Nanobody design against a DUF3768 protein

The target is a DUF3768 domain-containing protein from Alphaproteobacteria: MDEDSVTKIRQLNDHARCNFADCQIVLTRAVQKLENLDCLFTQIQQFDVFTQANDPYGEHDFGSLRFAGETIFWKIDYYDLDRRNHSPDPSDPNVTARVLTIMLGEEY

The starting nanobody, numbered sequentially along its chain, is: DVQLQESGGGLVQAGGSLRLSCAASGSFLEAVIVGWWRQAPGKEREFVARIIINGTTSLADSVKGRFTISIDSAENTLALQMNRLKPEDTAVYYCFANSGGSYWGQGTQVTVSS

Modelled complex:
Amino acid sequence: MDEDSVTKIRQLNDHARCNFADCQIVLTRAVQKLENLDCLFTQIQQFDVFTQANDPYGEHDFGSLRFAGETIFWKIDYYDLDRRNHSPDPSDPNVTARVLTIMLGEEY
Amino acid sequence: DVQLQESGGGLVQAGGSLRLSCAASGSFLEAVIVGWWRQAPGKEREFVARIIINGTTSLADSVKGRFTISIDSAENTLALQMNRLKPEDTAVYYCFANSGGSYWGQGTQVTVSS
């Protein structure tokens, strides 16, 4: 994948996560039961701990954080607009449906 | 798909009040996030207020104490009560919902004159 495509994917992923916009948000039932869920949403929006180990392709499509004694994962998956297959081009929002899933670490 | 339609915008004098409403084709109570964003001429769209699925509300610092967000479940409408309006509140206000996807209304103009 060339650097321009990765940069565009990263920008689209950051936009979706930071604004909870231009994506479908999915919460597992375990996450929905957590207290202070708005604080968790804020921490996910503010997440900035991307390293070569956890983000080797630079897409900003996955992260892990500690919240209220739990390990929380968030991830963005790229689907085609019918959400039947992987997106044909994740750098193009006109052909991509982004899904941001928030789950407990053990649910991954 | 969720369709959103705002109403209640208009021209108001500084210090006055307006109440915006947003009607939806789907239930606001089942959305992960519902809220209001606004965009002034020449500026980026900015967050104003939200309600998340567990009922918790959040407001931007610039409107805390002046604006209140609520859902009327009987009417299935999302409301933004705006008090002590300032000229800086002048913007197009957009209803937003994240419910199986991300949906925006068409916007309603609020103009606050001095």

Nothing here has been measured at the bench, and every structure and change in binding is a model's prediction.

The first trial makes I33L in CDR1 and N54D in CDR2, and computed binding goes up. The gain is hard to read from the contacts: the binder's L33 stays against target F20 but lets go of F41, D54 lies on target L37 as the asparagine did, and binder S102 slips off target A21. Both mutations are carried forward in the best design so far.

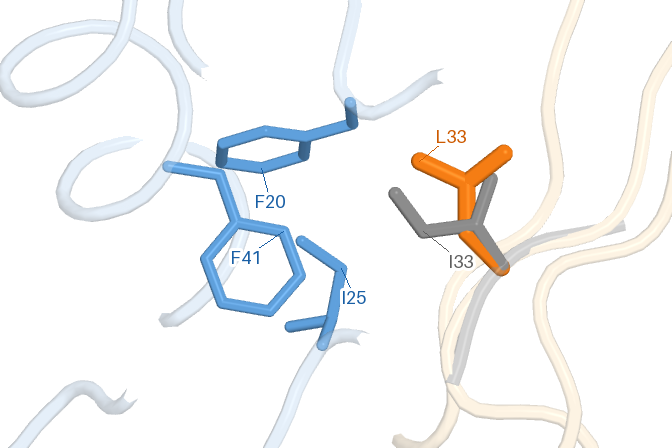
I33L near target F20, I25 and F41, with the old side chain gray, the new one orange and target residues blue. Dashes in these pictures mark polar contacts in a single prediction; the discussion ignores those that don't recur across predictions.

Next come D54L and G100Y, which are predicted to bind far worse. D54 rested on target L37, and the backbone of G100, in CDR3, hydrogen-bonded to target R83. The variant cannot be placed reliably, so we can't tell whether losing a charge or adding a bulky ring matters more.

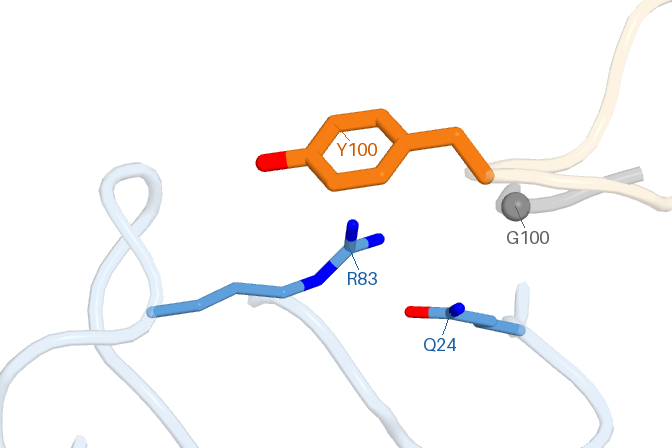
G100Y beside target Q24 and R83.

T56S with G100D is computed to be favorable. In CDR2, T56 leaned on target D38, whereas the smaller serine hydrogen-bonds to that residue's backbone. D100 keeps the backbone bond to target R83 and plausibly suits its positive charge, though no salt bridge appears. Binder L33 also reaches target F41, and D54 gains a bond to the backbone of target N36. Both mutations join the best design so far.

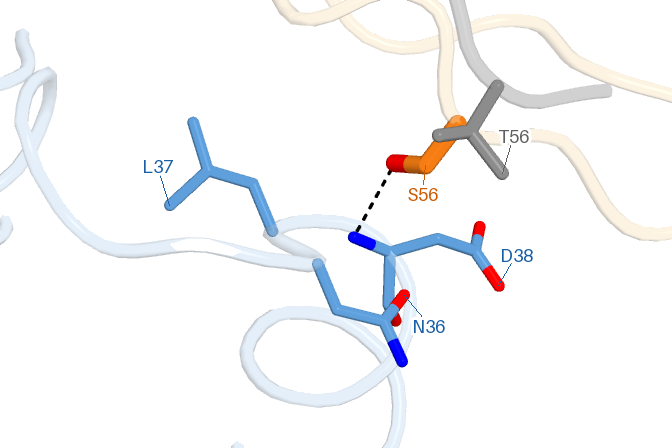
T56S with target N36, L37 and D38.

With V32T and S56G, computed binding drops sharply and the model finds no convincing arrangement. The binder's V32, in CDR1, sat among target I25, L27 and F41, a greasy spot where a threonine hydroxyl would probably lack a partner. Glycine also removes the side chain that bonded to the backbone of target D38. Either could be costly.

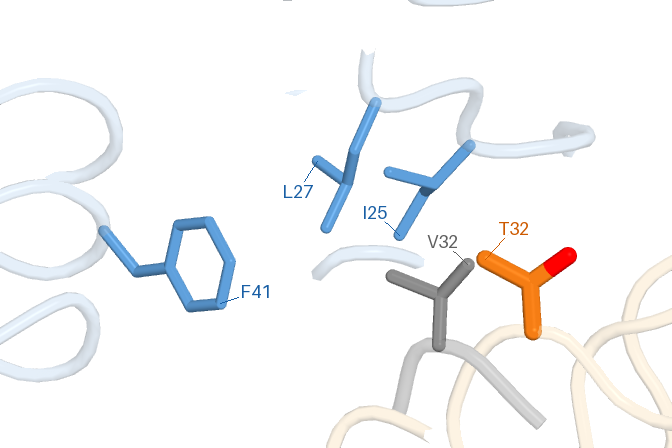
V32T among target I25, L27 and F41.

D54E and S58P, both in CDR2, are computed to be strongly unfavorable, and the binder's placement becomes uncertain. In the best design so far, D54 hydrogen-bonds to the backbone of target N36 and L37, and S58 to target D38. Glutamate keeps the charge but may overshoot those backbone groups, while proline has no hydroxyl and constrains the chain.

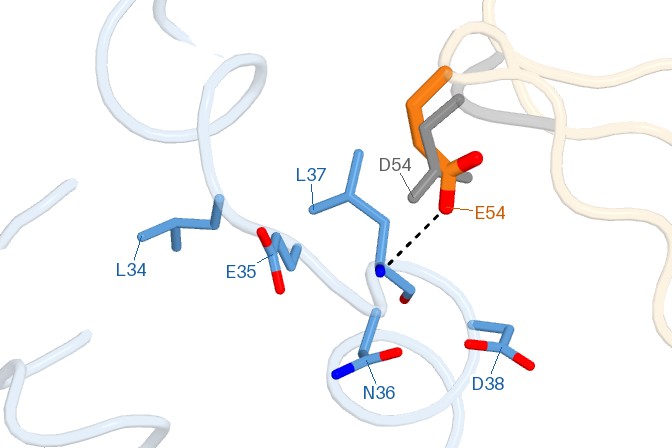
D54E alongside the target stretch from L34 to D38.

The following trial pairs I52T with D100N and is predicted to bind worse. T52, in CDR2, touches the same target residues as the isoleucine, L37, D38 and F41, and N100 retains the backbone bond to target R83. Binder S58, however, loses its bond to target D38. A polar group against leucine and phenylalanine is a likely cost, although losing the negative charge near R83 could also contribute.

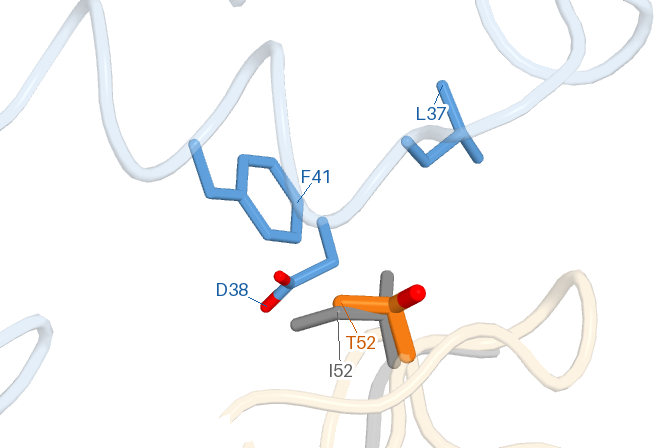
I52T facing target L37, D38 and F41.

Introducing D54Y and S58H sends computed binding down a long way. Rings replace two short polar side chains that bonded to the target's N36 to D38 segment. They may be too large for those close approaches, but the complex is too uncertain to show what they do.

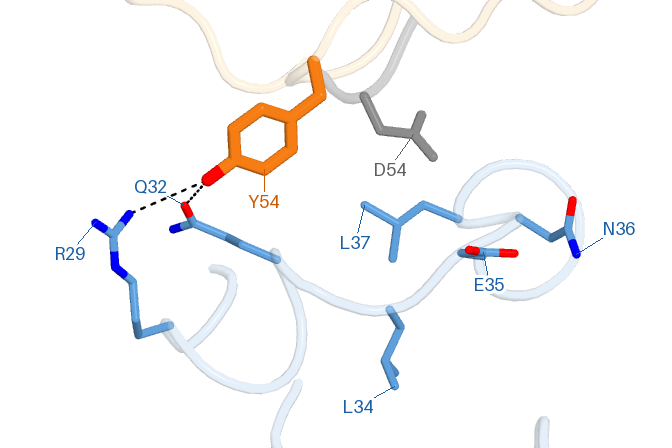
D54Y near target R29, Q32 and L34 to L37.

R50N and T57P, in CDR2, are predicted to bind much worse. The binder's R50 formed a salt bridge with target D38 and hydrogen bonds to T42 and Q45 along the same helix, and the short, neutral asparagine keeps none of them. Proline gives up the slight contact T57 had with D38. Binder D54 also loses its backbone partners, and L33 leaves target F41, so the disturbance spreads beyond the mutated positions.

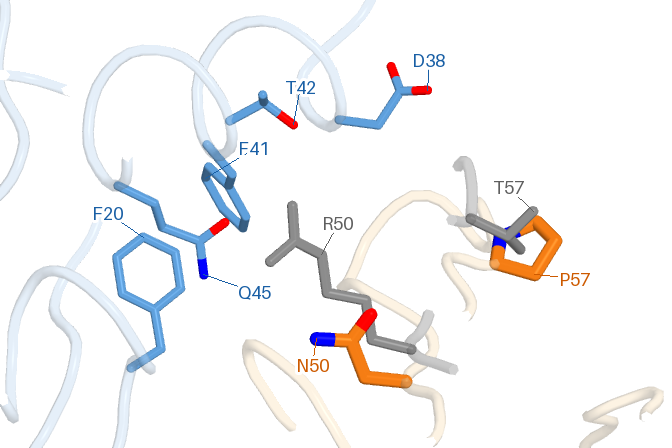
R50N and T57P with target F20, D38, F41, T42 and Q45.

R50K together with G101R in CDR3 is computed to be very unfavorable. Lysine is still positive but only grazes target D38 and Q45, which suggests that arginine's reach and broad hydrogen-bonding head matter. R101 meanwhile brings a positive charge close to target R83, where glycine made only light contact. Binder N98 and D100 pick up target Q24, but L33, D54 and S56 each give up an interaction.

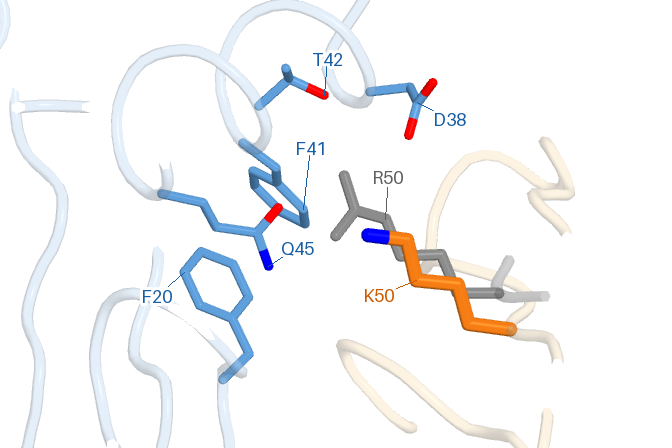
R50K opposite target F20, D38, F41, T42 and Q45.

For I53L with D100R, computed binding falls steeply. In CDR2, L53 settles against target L27 and L37, which the isoleucine only brushed, and R100 keeps the backbone bond to target R83. Yet binder D54 loses its bond to target N36, and S58 its bond to D38. The leucine may shift the loop, or the new arginine may be repelled by R83; either way, the extra hydrophobic contact does not compensate.

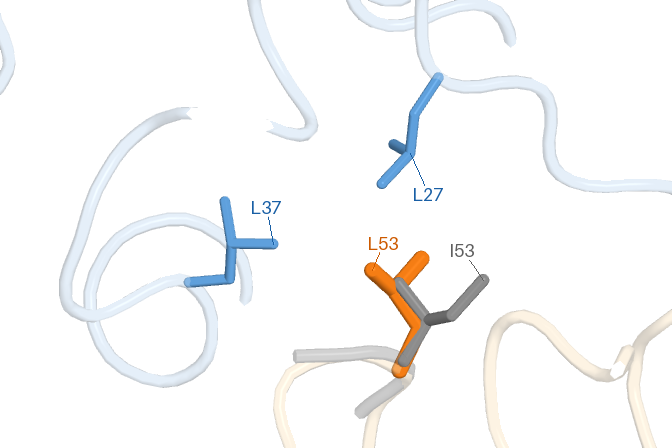
I53L next to target L27 and L37.

The combination of L33F and S58Y is predicted to bind far worse, with no trustworthy model of the complex. Binder L33 fitted against target F20 and F41, where a rigid ring may be hard to accommodate. Tyrosine also displaces the small serine that bonded to target D38.

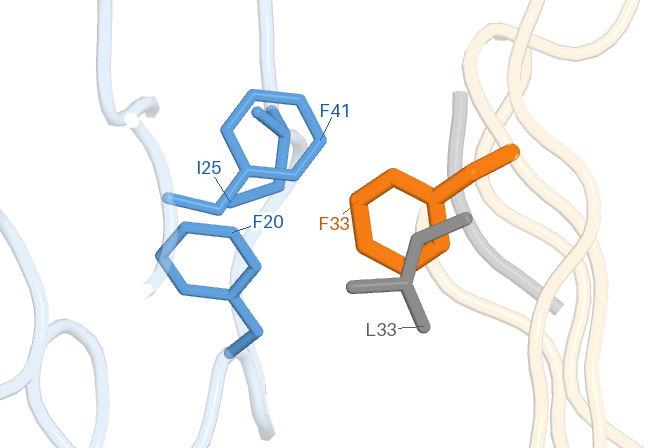
L33F with target F20, I25 and F41.

I53D and T57K prove strongly unfavorable in the calculation, which again fails to settle on a binding position. Both original residues made only glancing contacts, I53 with target L27 and L37, and T57 with target D38. Lysine might seem a good neighbor for D38, but aspartate puts a charge beside two leucines and next to the binder's own D54, which I suspect is the larger problem.

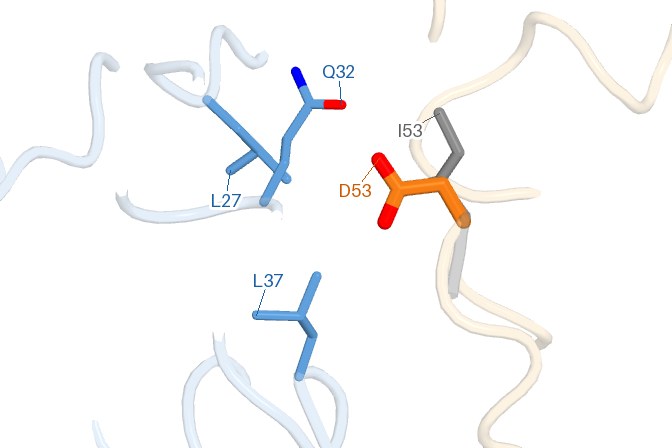
I53D near target L27, Q32 and L37, with the variant laid onto the earlier design's pose.

When S58Y returns alongside L33M, computed binding goes down. M33 keeps target F20 and F41 and adds I25, while Y58 trades the bond to target D38 for a faint touch on T42. Binder W37, R50 and S56 gain some packing, but R50 loses its salt bridge and its bond to T42, and D54 its bond to N36. The loss is milder than with L33F and the same tyrosine, suggesting that flexible methionine fits here more easily than phenylalanine.

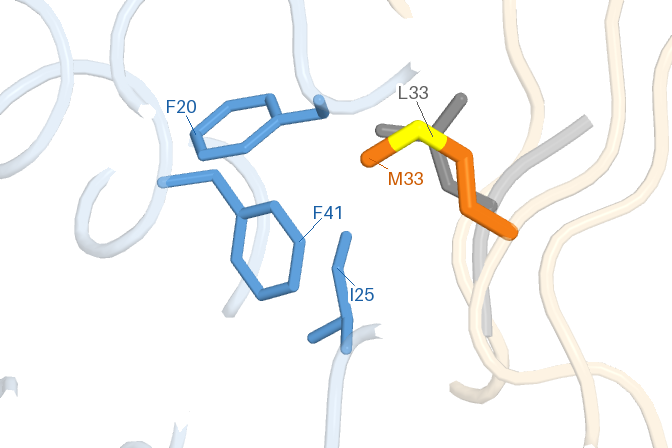
L33M among target F20, I25 and F41.

V32I with S99T in CDR3 is predicted to bind worse. I32 meets target I25, L27 and F41 just as valine did, and T99, like serine, only skims target Q24 and I25. Binder S58 loses its bond to target D38. The added bulk may nudge the binder, but the local contacts offer no clear explanation.

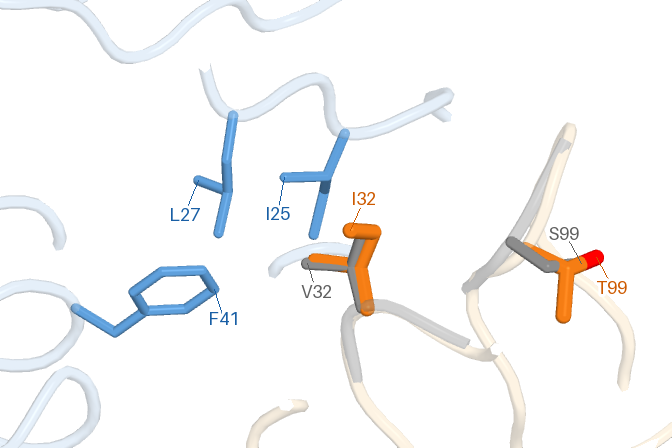
V32I and S99T, with target I25, L27 and F41.

Pairing S99T with S56N instead brings a large fall in computed binding. N56 hovers near target N36 and D38 without serine's bond to the backbone, and T99 remains peripheral. Binder D54 loses its bond to target N36, and N98 its bond to the backbone of target F20. Since the previous trial shares S99T and loses less, asparagine looks a poor fit at 56.

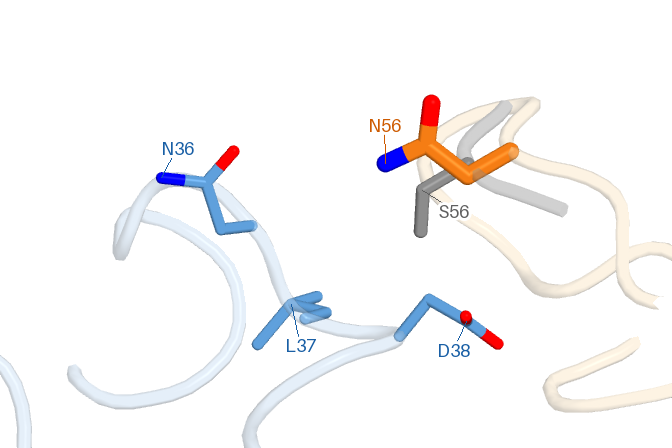
S56N beside target N36, L37 and D38.

A31M in CDR1 and I52V together are predicted to bind better. Neither alanine nor methionine at 31 has a lasting contact with the target, and V52 covers the same target L37, D38 and F41 as isoleucine. Valine stays nonpolar, unlike the threonine tried earlier, and may fit more comfortably, but the contacts don't reveal the source of the gain. Both mutations enter the best design so far.

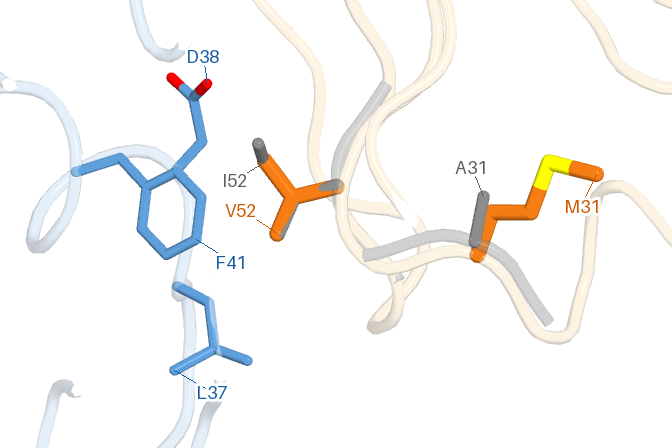
I52V and A31M, with target L37, D38 and F41.

L33M combined with D100R is computed to be unfavorable. M33 holds target F20 and F41 as leucine did, R100 preserves the backbone bond to target R83, and binder R50 even gains a bond to the backbone of target D38. With no contact lost, the charge reversal near R83 is a reasonable suspect, although methionine has now appeared in two losing pairs as well.

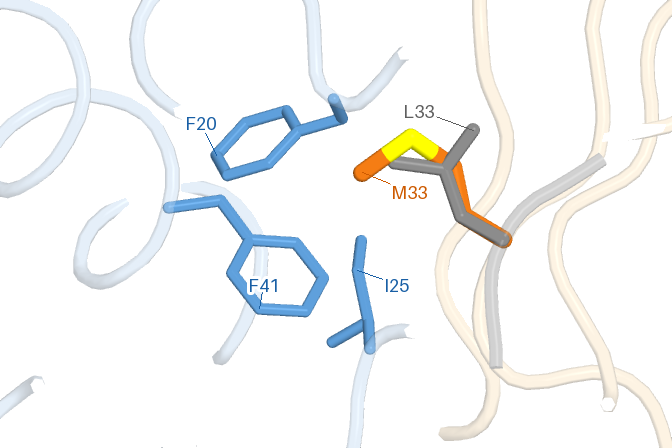
L33M against target F20, I25 and F41.

With D54N and S99D, the design is predicted to bind much worse. The restored asparagine still lies on target L37 but no longer bonds to the backbone of N36 and L37. These residues sit at the start of a helix, where exposed backbone NH groups generally welcome a carboxylate. D99 only grazes target Q24 and I25, but it adds a charge beside binder D100 and may share the blame.

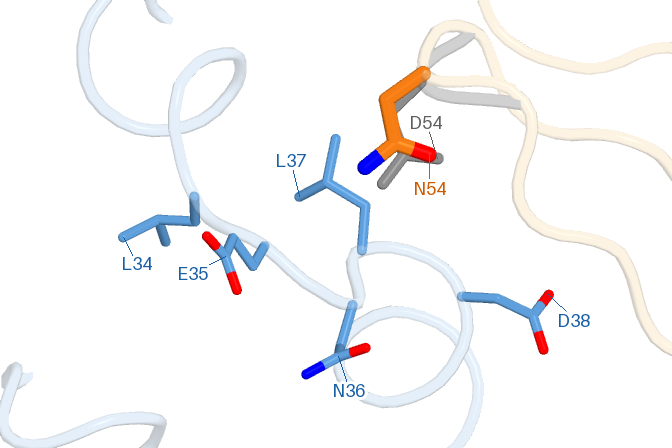
D54N along the target stretch from L34 to D38.

The best design overall carries A31M, I33L, I52V, N54D, T56S and G100D. It has a confidently modelled interface and is predicted to bind far better than the starting nanobody.

Its sequence is: DVQLQESGGGLVQAGGSLRLSCAASGSFLEMVLVGWWRQAPGKEREFVARIVIDGSTSLADSVKGRFTISIDSAENTLALQMNRLKPEDTAVYYCFANSDGSYWGQGTQVTVSS

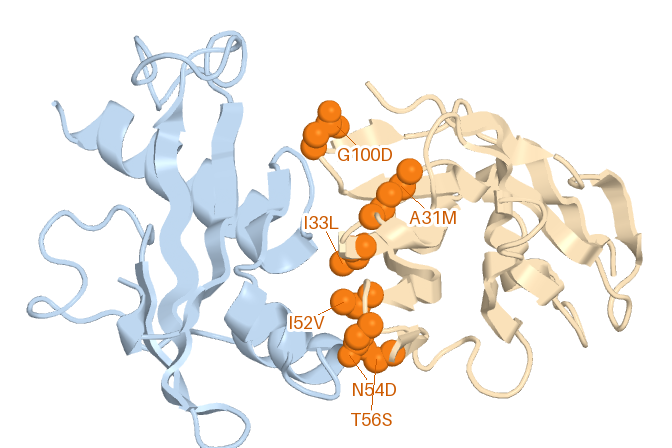
The whole final complex, with the target pale blue, the binder pale orange and the side chains that differ from the start as orange spheres.

The predictions favor a binder that covers the target's hydrophobic patch of F20, I25, L27, L37 and F41 with modest aliphatic side chains: valine at 32, leucine at 33 and valine at 52. Beside that patch, they favor arginine at 50 to engage target D38, T42 and Q45, aspartate at 54 for the backbone of target N36 and L37, and small serines at 56 and 58 for the backbone and side chain of target D38.

In the modelled CDR3, N98 and S102 hydrogen-bond to the target backbone between F20 and I25, and F96 rests on target A21, while framework W37 meets target N19. These positions are never varied, so their preferences are untested. Position 100 binds target R83 through its backbone, and the favored designs carry aspartate there.

The predictions argue against polar or charged groups facing the hydrophobic patch, rings at 33, 54 or 58, proline at 57 or 58, replacing R50 even with lysine, and positive charge near target R83. Because every trial changes two residues, these preferences are inferences from pairs, but they consistently favor preserving the polar network around target D38 over adding bulk.